Target, YbjN domain-containing protein: MATPKDIEGYLDKSGYDFEKVDYGVWTINLPDLGKIAITHNEPLVVIRMKVADLPRKKGLEELYRKLLEMNSDEVVHGAFSIKGDSVILVDTLEDSKLDENELVASISSLEFAASRSIPVIKDYMGK

Starting antibody Fv, numbered sequentially along each chain: VH: EVQLVESGGGLVQPGGSLRLSCAASGFTFSDYSIHWVRQAPGKGLEWVASINTKSGSTSYADSVKGRFTISADTSKNTAYLQMNSLRAEDTAVYYCARGNGVKPMALHYFDYWGQGTLVTVSS VL: DIQMTQSPSSLSASVGDRVTITCRASQSIYRALAWYQQKPGKAPKLLIYSGVLLQSGVPSRFSGSRSGTDFTLTISSLQPEDFATYYCQQSYSSKYILTFGQGTKVEIK

Predicted starting complex, target first:
Amino acid sequence: MATPKDIEGYLDKSGYDFEKVDYGVWTINLPDLGKIAITHNEPLVVIRMKVADLPRKKGLEELYRKLLEMNSDEVVHGAFSIKGDSVILVDTLEDSKLDENELVASISSLEFAASRSIPVIKDYMGK
Amino acid sequence: EVQLVESGGGLVQPGGSLRLSCAASGFTFSDYSIHWVRQAPGKGLEWVASINTKSGSTSYADSVKGRFTISADTSKNTAYLQMNSLRAEDTAVYYCARGNGVKPMALHYFDYWGQGTLVTVSS
Amino acid sequence: DIQMTQSPSSLSASVGDRVTITCRASQSIYRALAWYQQKPGKAPKLLIYSGVLLQSGVPSRFSGSRSGTDFTLTISSLQPEDFATYYCQQSYSSKYILTFGQGTKVEIK
């Protein structure tokens, strides 16, 4: 069962620019994309990233459909979600048998998905 | 024991057609994507085509678009590459490979490969 | 299109040597890169995925790293079975186009 110390060790080896914020809480800075938050809430590790604020306009149904299609077609680990007024990416891992590869694969999946979403969201924002 | 076995390679004249098969076993076929990668004699690897075995979505390299068609038959755990209007530059060993899931547009790496089948396009 | 440039195209090394092979992407691909080993007459074998993650069953002497658009495959202590050609492959392209580097042949000195 991975402990916060184990998870921090995995982050040290990952090559990501991370910062410990509190016990069992870390942030990763992704240049040009934003920050990922990682929280160990035993027995879960939650990896979360805010991708964008939702625009204050109607007719966002096409954007929501496209984000759901990206979940189906492009997001390997995790998913796009709406939380409040934000588009987020979330992945949830079990801490039992969690290793470096699984944690880093989840982080890199969110990084990839976020990078792919930028032109998509911009297109709907400019409409 | 994941296995991928290619068949259907051979000698064909320019302008001709050939159909390759990739028989899969040892895994749930509909949980993974199937890809064709070719290697001309003495040359490097070139991706050719991909298929999502669950949805049937496909993608192709520009060099083969309009000439090659990838397909899959989930009842037979087999993928196919129909090659039409063949050219000398299509001469290669053709490998089929398993991708890391059924996401057609996602990060693809190929964890299992067949042994390849030789296609020779020559007068 | 995303081009992958490997260097060197070939190298000679002895058993026990530390070997490094570099692959440069023509644009940012984040960590969407894999490394393969291919021996003559055989299919390629996956070594590293997501730029840095070791595939199951691959010896720990193999490692991957990233610095910007430069990716490095390292063999910490070359073994006789490691003489092969190595390829990188990107999977970032939104056009669903996958590209390989041209290969690096590792030969016995």
């Amino acid at each position: 069962m991975a402990t916060p110390k184990d998870i921090e060790g995995y982050l040290d080896k990952s090559g990501y620019d991370f910062e410990k914020v509190d016990y069992g809480v870390w942030t990763i800075n992704l240049p040009d994309l934003g920050k990922i938050a990682i929280t160990h809430n035993e027995p879960l590790v939650v990896i979360r990233m805010k991708v964008a604020d939702l625009p204050r306009k109607k007719g966002l149904e096409e954007l929501y459909r496209k984000l759901l299609e990206m979940n189906s077609d492009e997001v390997v680990h995790g998913a796009f979600s709406i939380k409040g007024d934000s588009v987020i990416l979330v992945d949830t891992l079990e801490d039992s048998k969690l290793d470096e590869n699984e944690l880093v694969a989840s982080i890199s999946s969110l990084e990839f998905a976020a990078s792919r979403s930028i032109p998509v969201i911009k297109d709907y924002m400019g409409k | 024991e994941v296995q991928l076995v290619e068949s259907g390679g051979g000698l064909v004249q320019p302008g001709g057609s050939l159909r390759l098969s990739c028989a899969a076993s040892g895994f749930t076929f509909s949980d993974y994507s199937i890809h064709w990668v070719r290697q001309a004699p003495g040359k490097g690897l070139e991706w050719v085509a991909s298929i999502n075995t669950k949805s049937g979505s496909t993608s192709y390299a520009d060099s083969v678009k309009g000439r090659f068609t990838i397909s899959a038959d989930t009842s037979k755990n087999t993928a196919y590459l129909q090659m039409n209007s063949l050219r000398a530059e299509d001469t290669a060993v053709y490998y089929c490979a398993r991708g890391n899931g059924v996401k057609p547009m996602a990060l693809h790496y190929f964890d299992y490969w067949g042994q390849g089948t030789l296609v020779t396009v020559s007068s | 299109d995303i081009q992958m440039t490997q260097s060197p195209s070939s190298l000679s090394a002895s058993v026990g040597d530390r070997v490094t092979i570099t692959c440069r992407a023509s644009q940012s691909i984040y960590r969407a890169l894999a490394w393969y080993q291919q021996k003559p007459g055989k299919a390629p074998k996956l070594l590293i995925y997501s730029g840095v993650l070791l595939q199951s069953g691959v010896p720990s002497r193999f490692s991957g790293s990233r610095s910007g658009t430069d990716f490095t495959l390292t063999i910490s202590s070359l073994q006789p079975e490691d003489f092969a050609t190595y390829y990188c492959q990107q999977s970032y392209s939104s056009k669903y186009i996958l590209t390989f580097g041209q290969g690096t042949k590792v030969e016995i000195k």

All structures and binding outcomes here are computed predictions, not measurements.

Q: What is the predicted binding consequence of light-chain L54I+Y92F?

A: A large decline. In the parent sequence, light-chain Leu54 hydrogen-bonds through its backbone to target Asn101, while Tyr92 lies against target Phe112 and Ser115 and hydrogen-bonds to Ser115 and Arg116. The candidate yields no reliable bound structure. Losing the tyrosine hydroxyl may cost the Ser115 bond, but neither mutation is tested alone.

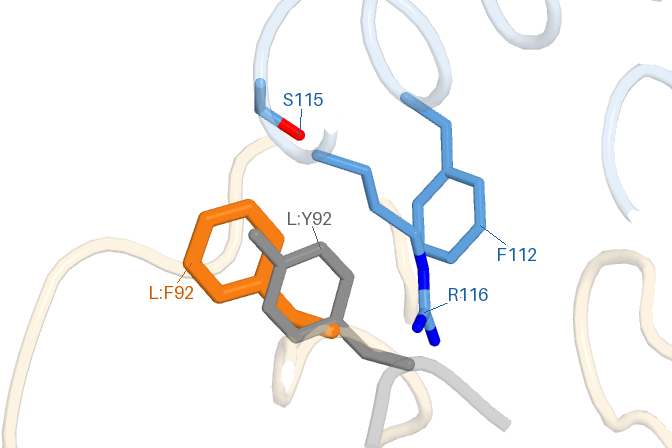
Light-chain Y92F, with the old side chain gray, the new one orange, and target Phe112, Ser115 and Arg116 blue. In every panel, a dashed line is a polar contact in that particular model; some don't hold up in repeat predictions, and the text doesn't count them.

Q: Can I order heavy-chain M105N and expect to keep binding?

A: No, predicted binding drops. Met105, in CDR-H3, rests against target Asp73 and Glu74 and shares a backbone hydrogen bond with Asp73. The asparagine candidate cannot be placed confidently, so the cause is unclear.

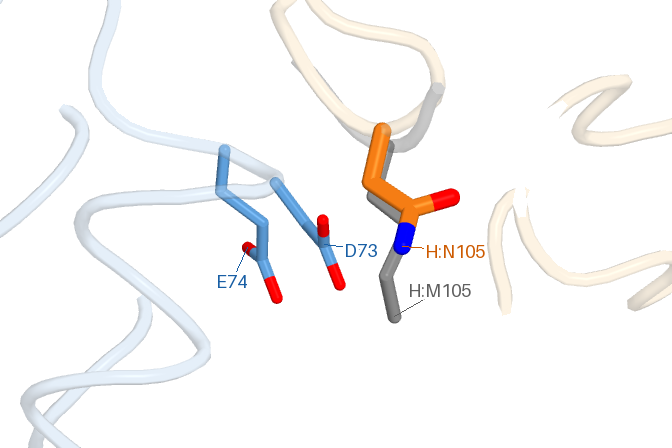
Heavy-chain M105N beside target Asp73 and Glu74.

Q: What impact does light-chain S50N have on modelled binding strength?

A: It is predicted to decrease. Ser50, in CDR-L2, only grazes target Ser108. With no dependable model of the new complex, the contacts do not explain the loss.

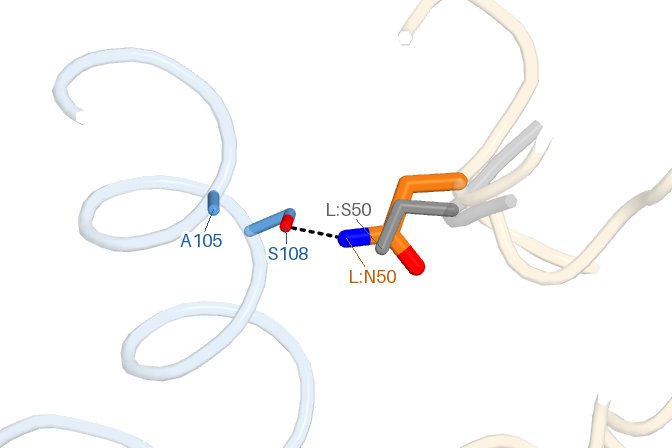
Light-chain S50N beside target Ala105 and Ser108.

Q: How should heavy-chain K54S rank against the parent sequence?

A: Below it in predicted binding. Lys54, in CDR-H2, has no lasting contact with the target, and the candidate's placement is uncertain, leaving no evident structural reason.

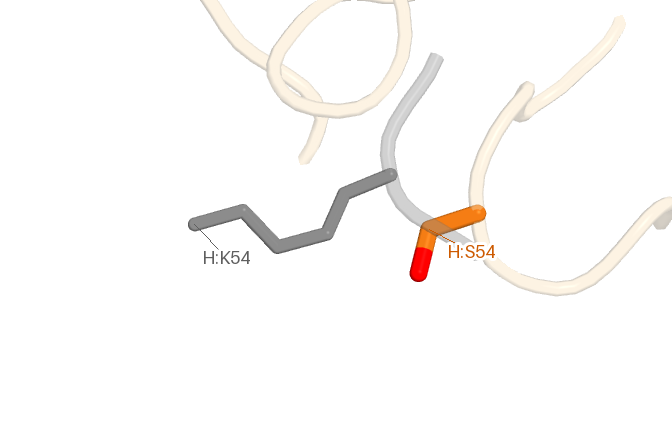
Heavy-chain K54S, with no target residue close enough to draw.

Q: What is the predicted effect of heavy-chain A106L + light-chain Y92T on complex formation?

A: It is predicted to be strongly disfavoured, so the starting design remains the parent sequence. Heavy-chain Ala106 sits against target Glu74, where leucine may be too bulky, and threonine probably cannot replace the light-chain Tyr92 ring against target Phe112. No trustworthy complex emerges, and either mutation could be responsible.

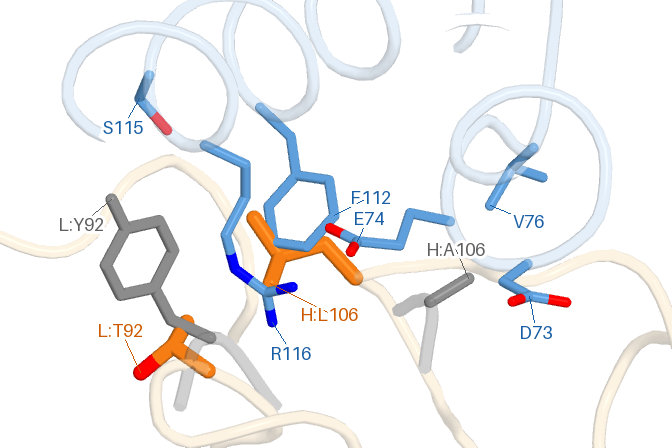
Heavy-chain A106L + light-chain Y92T laid onto the parent's pose, with target Asp73, Glu74, Val76, Phe112, Ser115 and Arg116.

Q: True or false: heavy-chain H108T would alter recognition of the target?

A: True, recognition is predicted to improve, and this candidate becomes the parent sequence. Neither histidine nor threonine at this CDR-H3 position steadily touches the target, but light-chain framework Tyr49 gains a hydrogen bond to target Asn101. The smaller residue may act indirectly, letting nearby parts of the antibody settle differently.

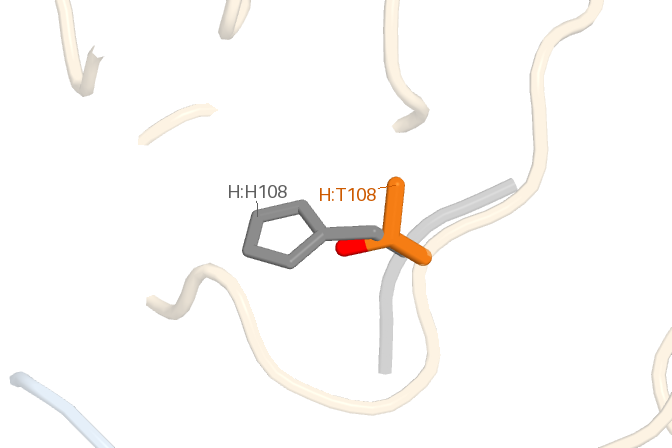
Heavy-chain H108T, with no target residue within drawing range.

Q: What is the predicted binding consequence of light-chain S50N on this new parent sequence?

A: Improvement, and the mutation is carried forward. Serine brushes target Ser108, while the longer asparagine lightly reaches both Ala105 and Ser108, bringing an amide toward a hydroxyl. The same mutation hurt before heavy-chain H108T, so its benefit appears to depend on that change.

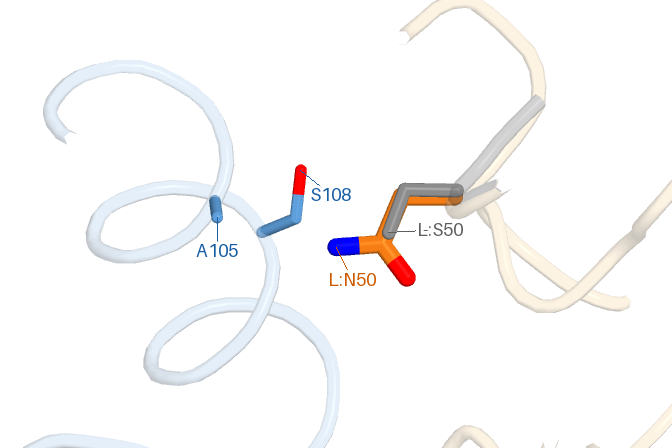
Light-chain S50N near target Ala105 and Ser108.

Q: Can I order heavy-chain P104I+L107M and expect to keep binding?

A: Yes, binding is predicted to improve, and both mutations join the parent sequence. In CDR-H3, position 104 has no steady contact just before or after the change. Leu107 lies against target Val76, Ser109 and Phe112, whereas Met107 meets Ser108, Ser109 and Phe112. Elsewhere, heavy-chain Met105 gains packing with target Asp73 and light-chain Tyr96 with target Arg116, while heavy-chain Ala106 loses target Phe112. Flexible methionine may fit the helix surface better, though the two mutations cannot be credited separately.

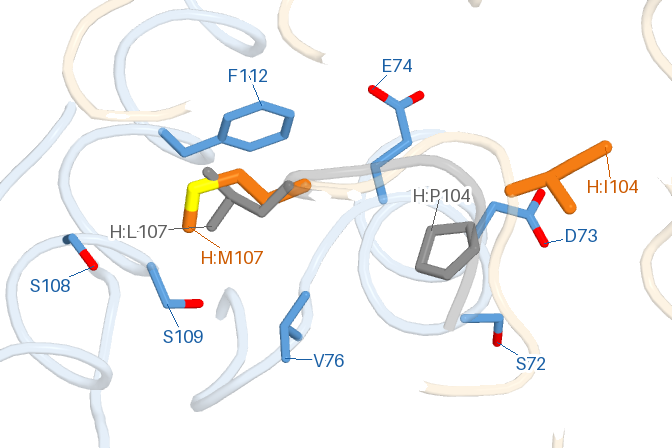
Heavy-chain P104I+L107M with target Ser72, Asp73, Glu74, Val76, Ser108, Ser109 and Phe112.

Q: What impact does heavy-chain T53P have on modelled binding strength?

A: It is predicted to be about unchanged, and the parent sequence stays. Neither threonine nor the more rigid proline consistently engages the target from this CDR-H2 position.

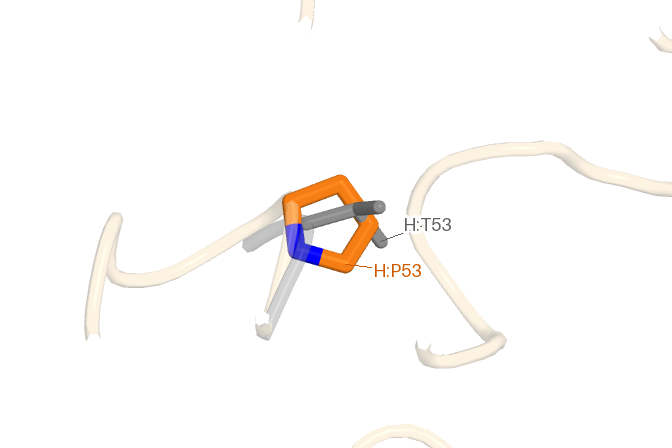
Heavy-chain T53P, with no target residue near enough to show.

Q: How should heavy-chain M105N rank against the current parent sequence?

A: About level in predicted binding, so it is not adopted. Met105 now rests on target Asp73, with a backbone hydrogen bond to Arg116. Asparagine keeps that bond, trades packing with Asp73 for Glu74, and adds hydrogen bonds to Glu74 and Arg116. These polar contacts may offset the lost packing here, although the same mutation hurt the starting design.

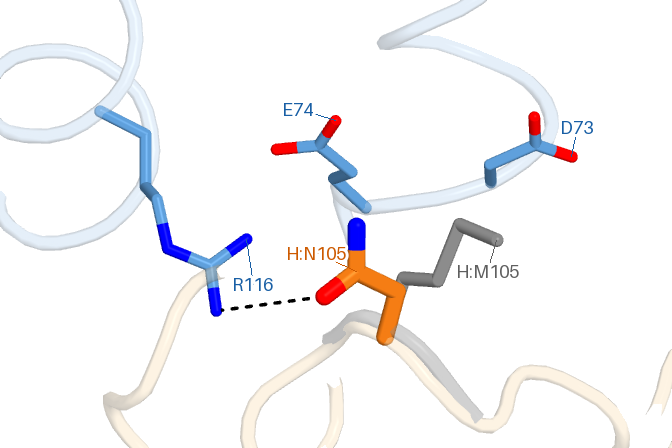
Heavy-chain M105N among target Asp73, Glu74 and Arg116.

Q: What is the predicted effect of light-chain S93D on complex formation?

A: It is expected to be largely unaffected, and the parent sequence stands. Serine and aspartate at this CDR-L3 position both hydrogen-bond to target Arg116 through their backbone. No salt bridge appears, which may be why the added negative charge brings no gain.

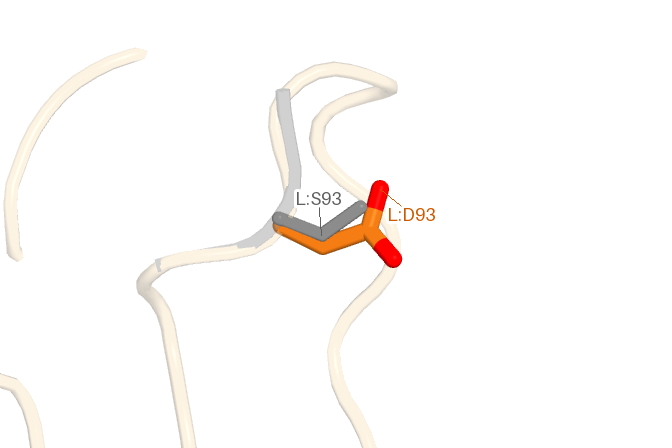
Light-chain S93D, with no target residue drawn.

Q: True or false: heavy-chain D31S would alter recognition of the target?

A: False, predicted recognition stays about steady, and the mutation is left out. This CDR-H1 position has no stable target contact with either residue. Light-chain Tyr96 loses its hydrogen bond to target Glu74, apparently at little cost.

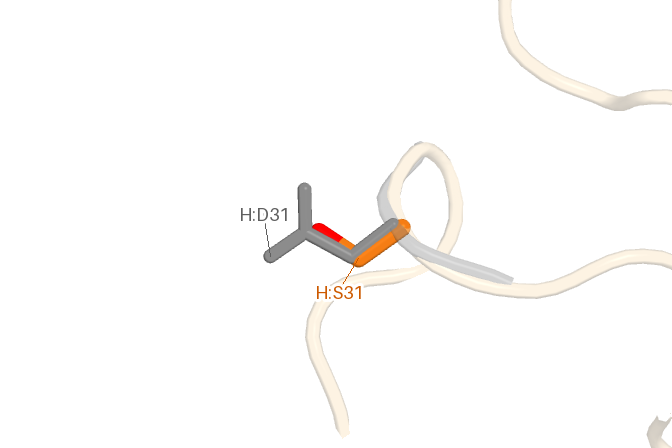
Heavy-chain D31S, with no target residue close enough to appear.

Q: What is the predicted binding consequence of heavy-chain F110L?

A: Negligible, so the parent sequence is retained. Neither side chain at this CDR-H3 position keeps contact with the target. Heavy-chain Met107 loses its packing with target Ser108, and light-chain Tyr96 its bond to target Glu74, suggesting that these contacts are dispensable.

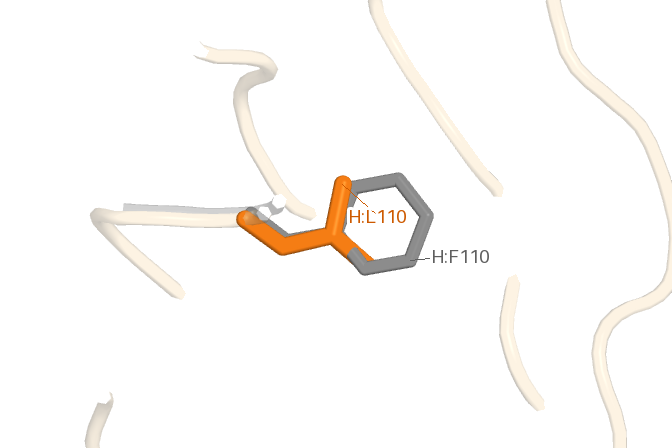
Heavy-chain F110L, with no target residue in drawing range.

Q: Can I order light-chain R31L and expect to keep binding?

A: No, predicted binding falls sharply, and the mutation is dropped. Arg31, in CDR-L1, hydrogen-bonds to the target's Ser14 backbone and to Tyr16, and lies against Tyr16 and Ser108. Leucine keeps only the Ser108 contact, probably because its shorter, nonpolar side chain lacks arginine's reach and hydrogen-bond donors.

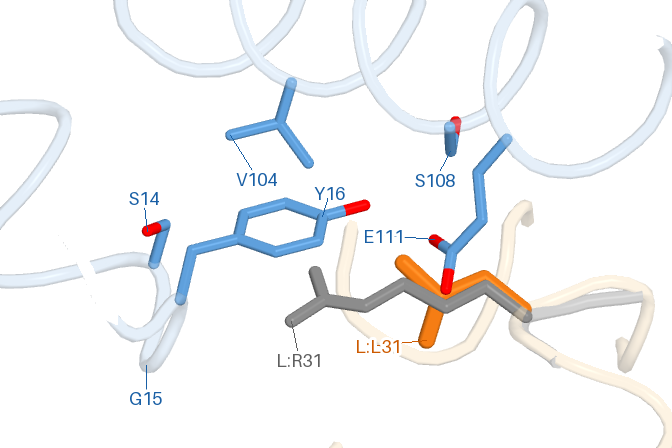
Light-chain R31L with target Ser14, Gly15, Tyr16, Val104, Ser108 and Glu111.

The best design combines heavy-chain P104I+L107M+H108T with light-chain S50N. It is predicted to bind far better than the start, through a confidently modelled interface.

Final sequence: VH: EVQLVESGGGLVQPGGSLRLSCAASGFTFSDYSIHWVRQAPGKGLEWVASINTKSGSTSYADSVKGRFTISADTSKNTAYLQMNSLRAEDTAVYYCARGNGVKIMAMTYFDYWGQGTLVTVSS VL: DIQMTQSPSSLSASVGDRVTITCRASQSIYRALAWYQQKPGKAPKLLIYNGVLLQSGVPSRFSGSRSGTDFTLTISSLQPEDFATYYCQQSYSSKYILTFGQGTKVEIK

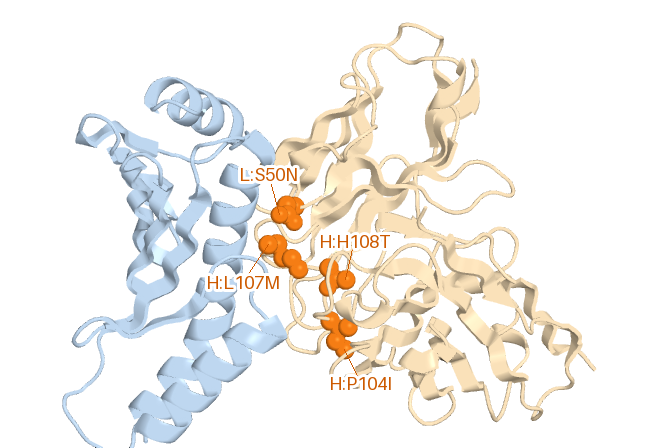
The final complex, with the target pale blue, the binder pale orange, and side chains that differ from the start as orange spheres.

The predictions favour a binder that covers the target's helical face from Asn101 to Arg116 and reaches the neighbouring residues around Tyr16 and Asp73. The clearest preference is for a long hydrogen-bond donor at light-chain position 31, as arginine provides. Light-chain Tyr92 offers a ring and hydroxyl to target Phe112 and Ser115, and both candidates replacing it fare much worse, though each carries a second mutation. Light-chain Tyr30, Ala32 and Leu53 add packing, while Tyr49, Asn50 and Arg66 supply polar partners for target Asn101, Ser108 and Glu111, respectively.

On the heavy chain, Lys103 donates hydrogen bonds to the target backbone at Asn71 and Val75. The models favour heavy-chain Thr108 over histidine, and hydrophobic Ile104 and Met107 as a pair, while position 105 accepts methionine or asparagine once the other changes are present. They argue against leucine at light-chain 31, serine at heavy-chain 54, and light-chain Asn50 without heavy-chain Thr108. An acid at light-chain 93, where the contact runs through the backbone, brings no predicted benefit.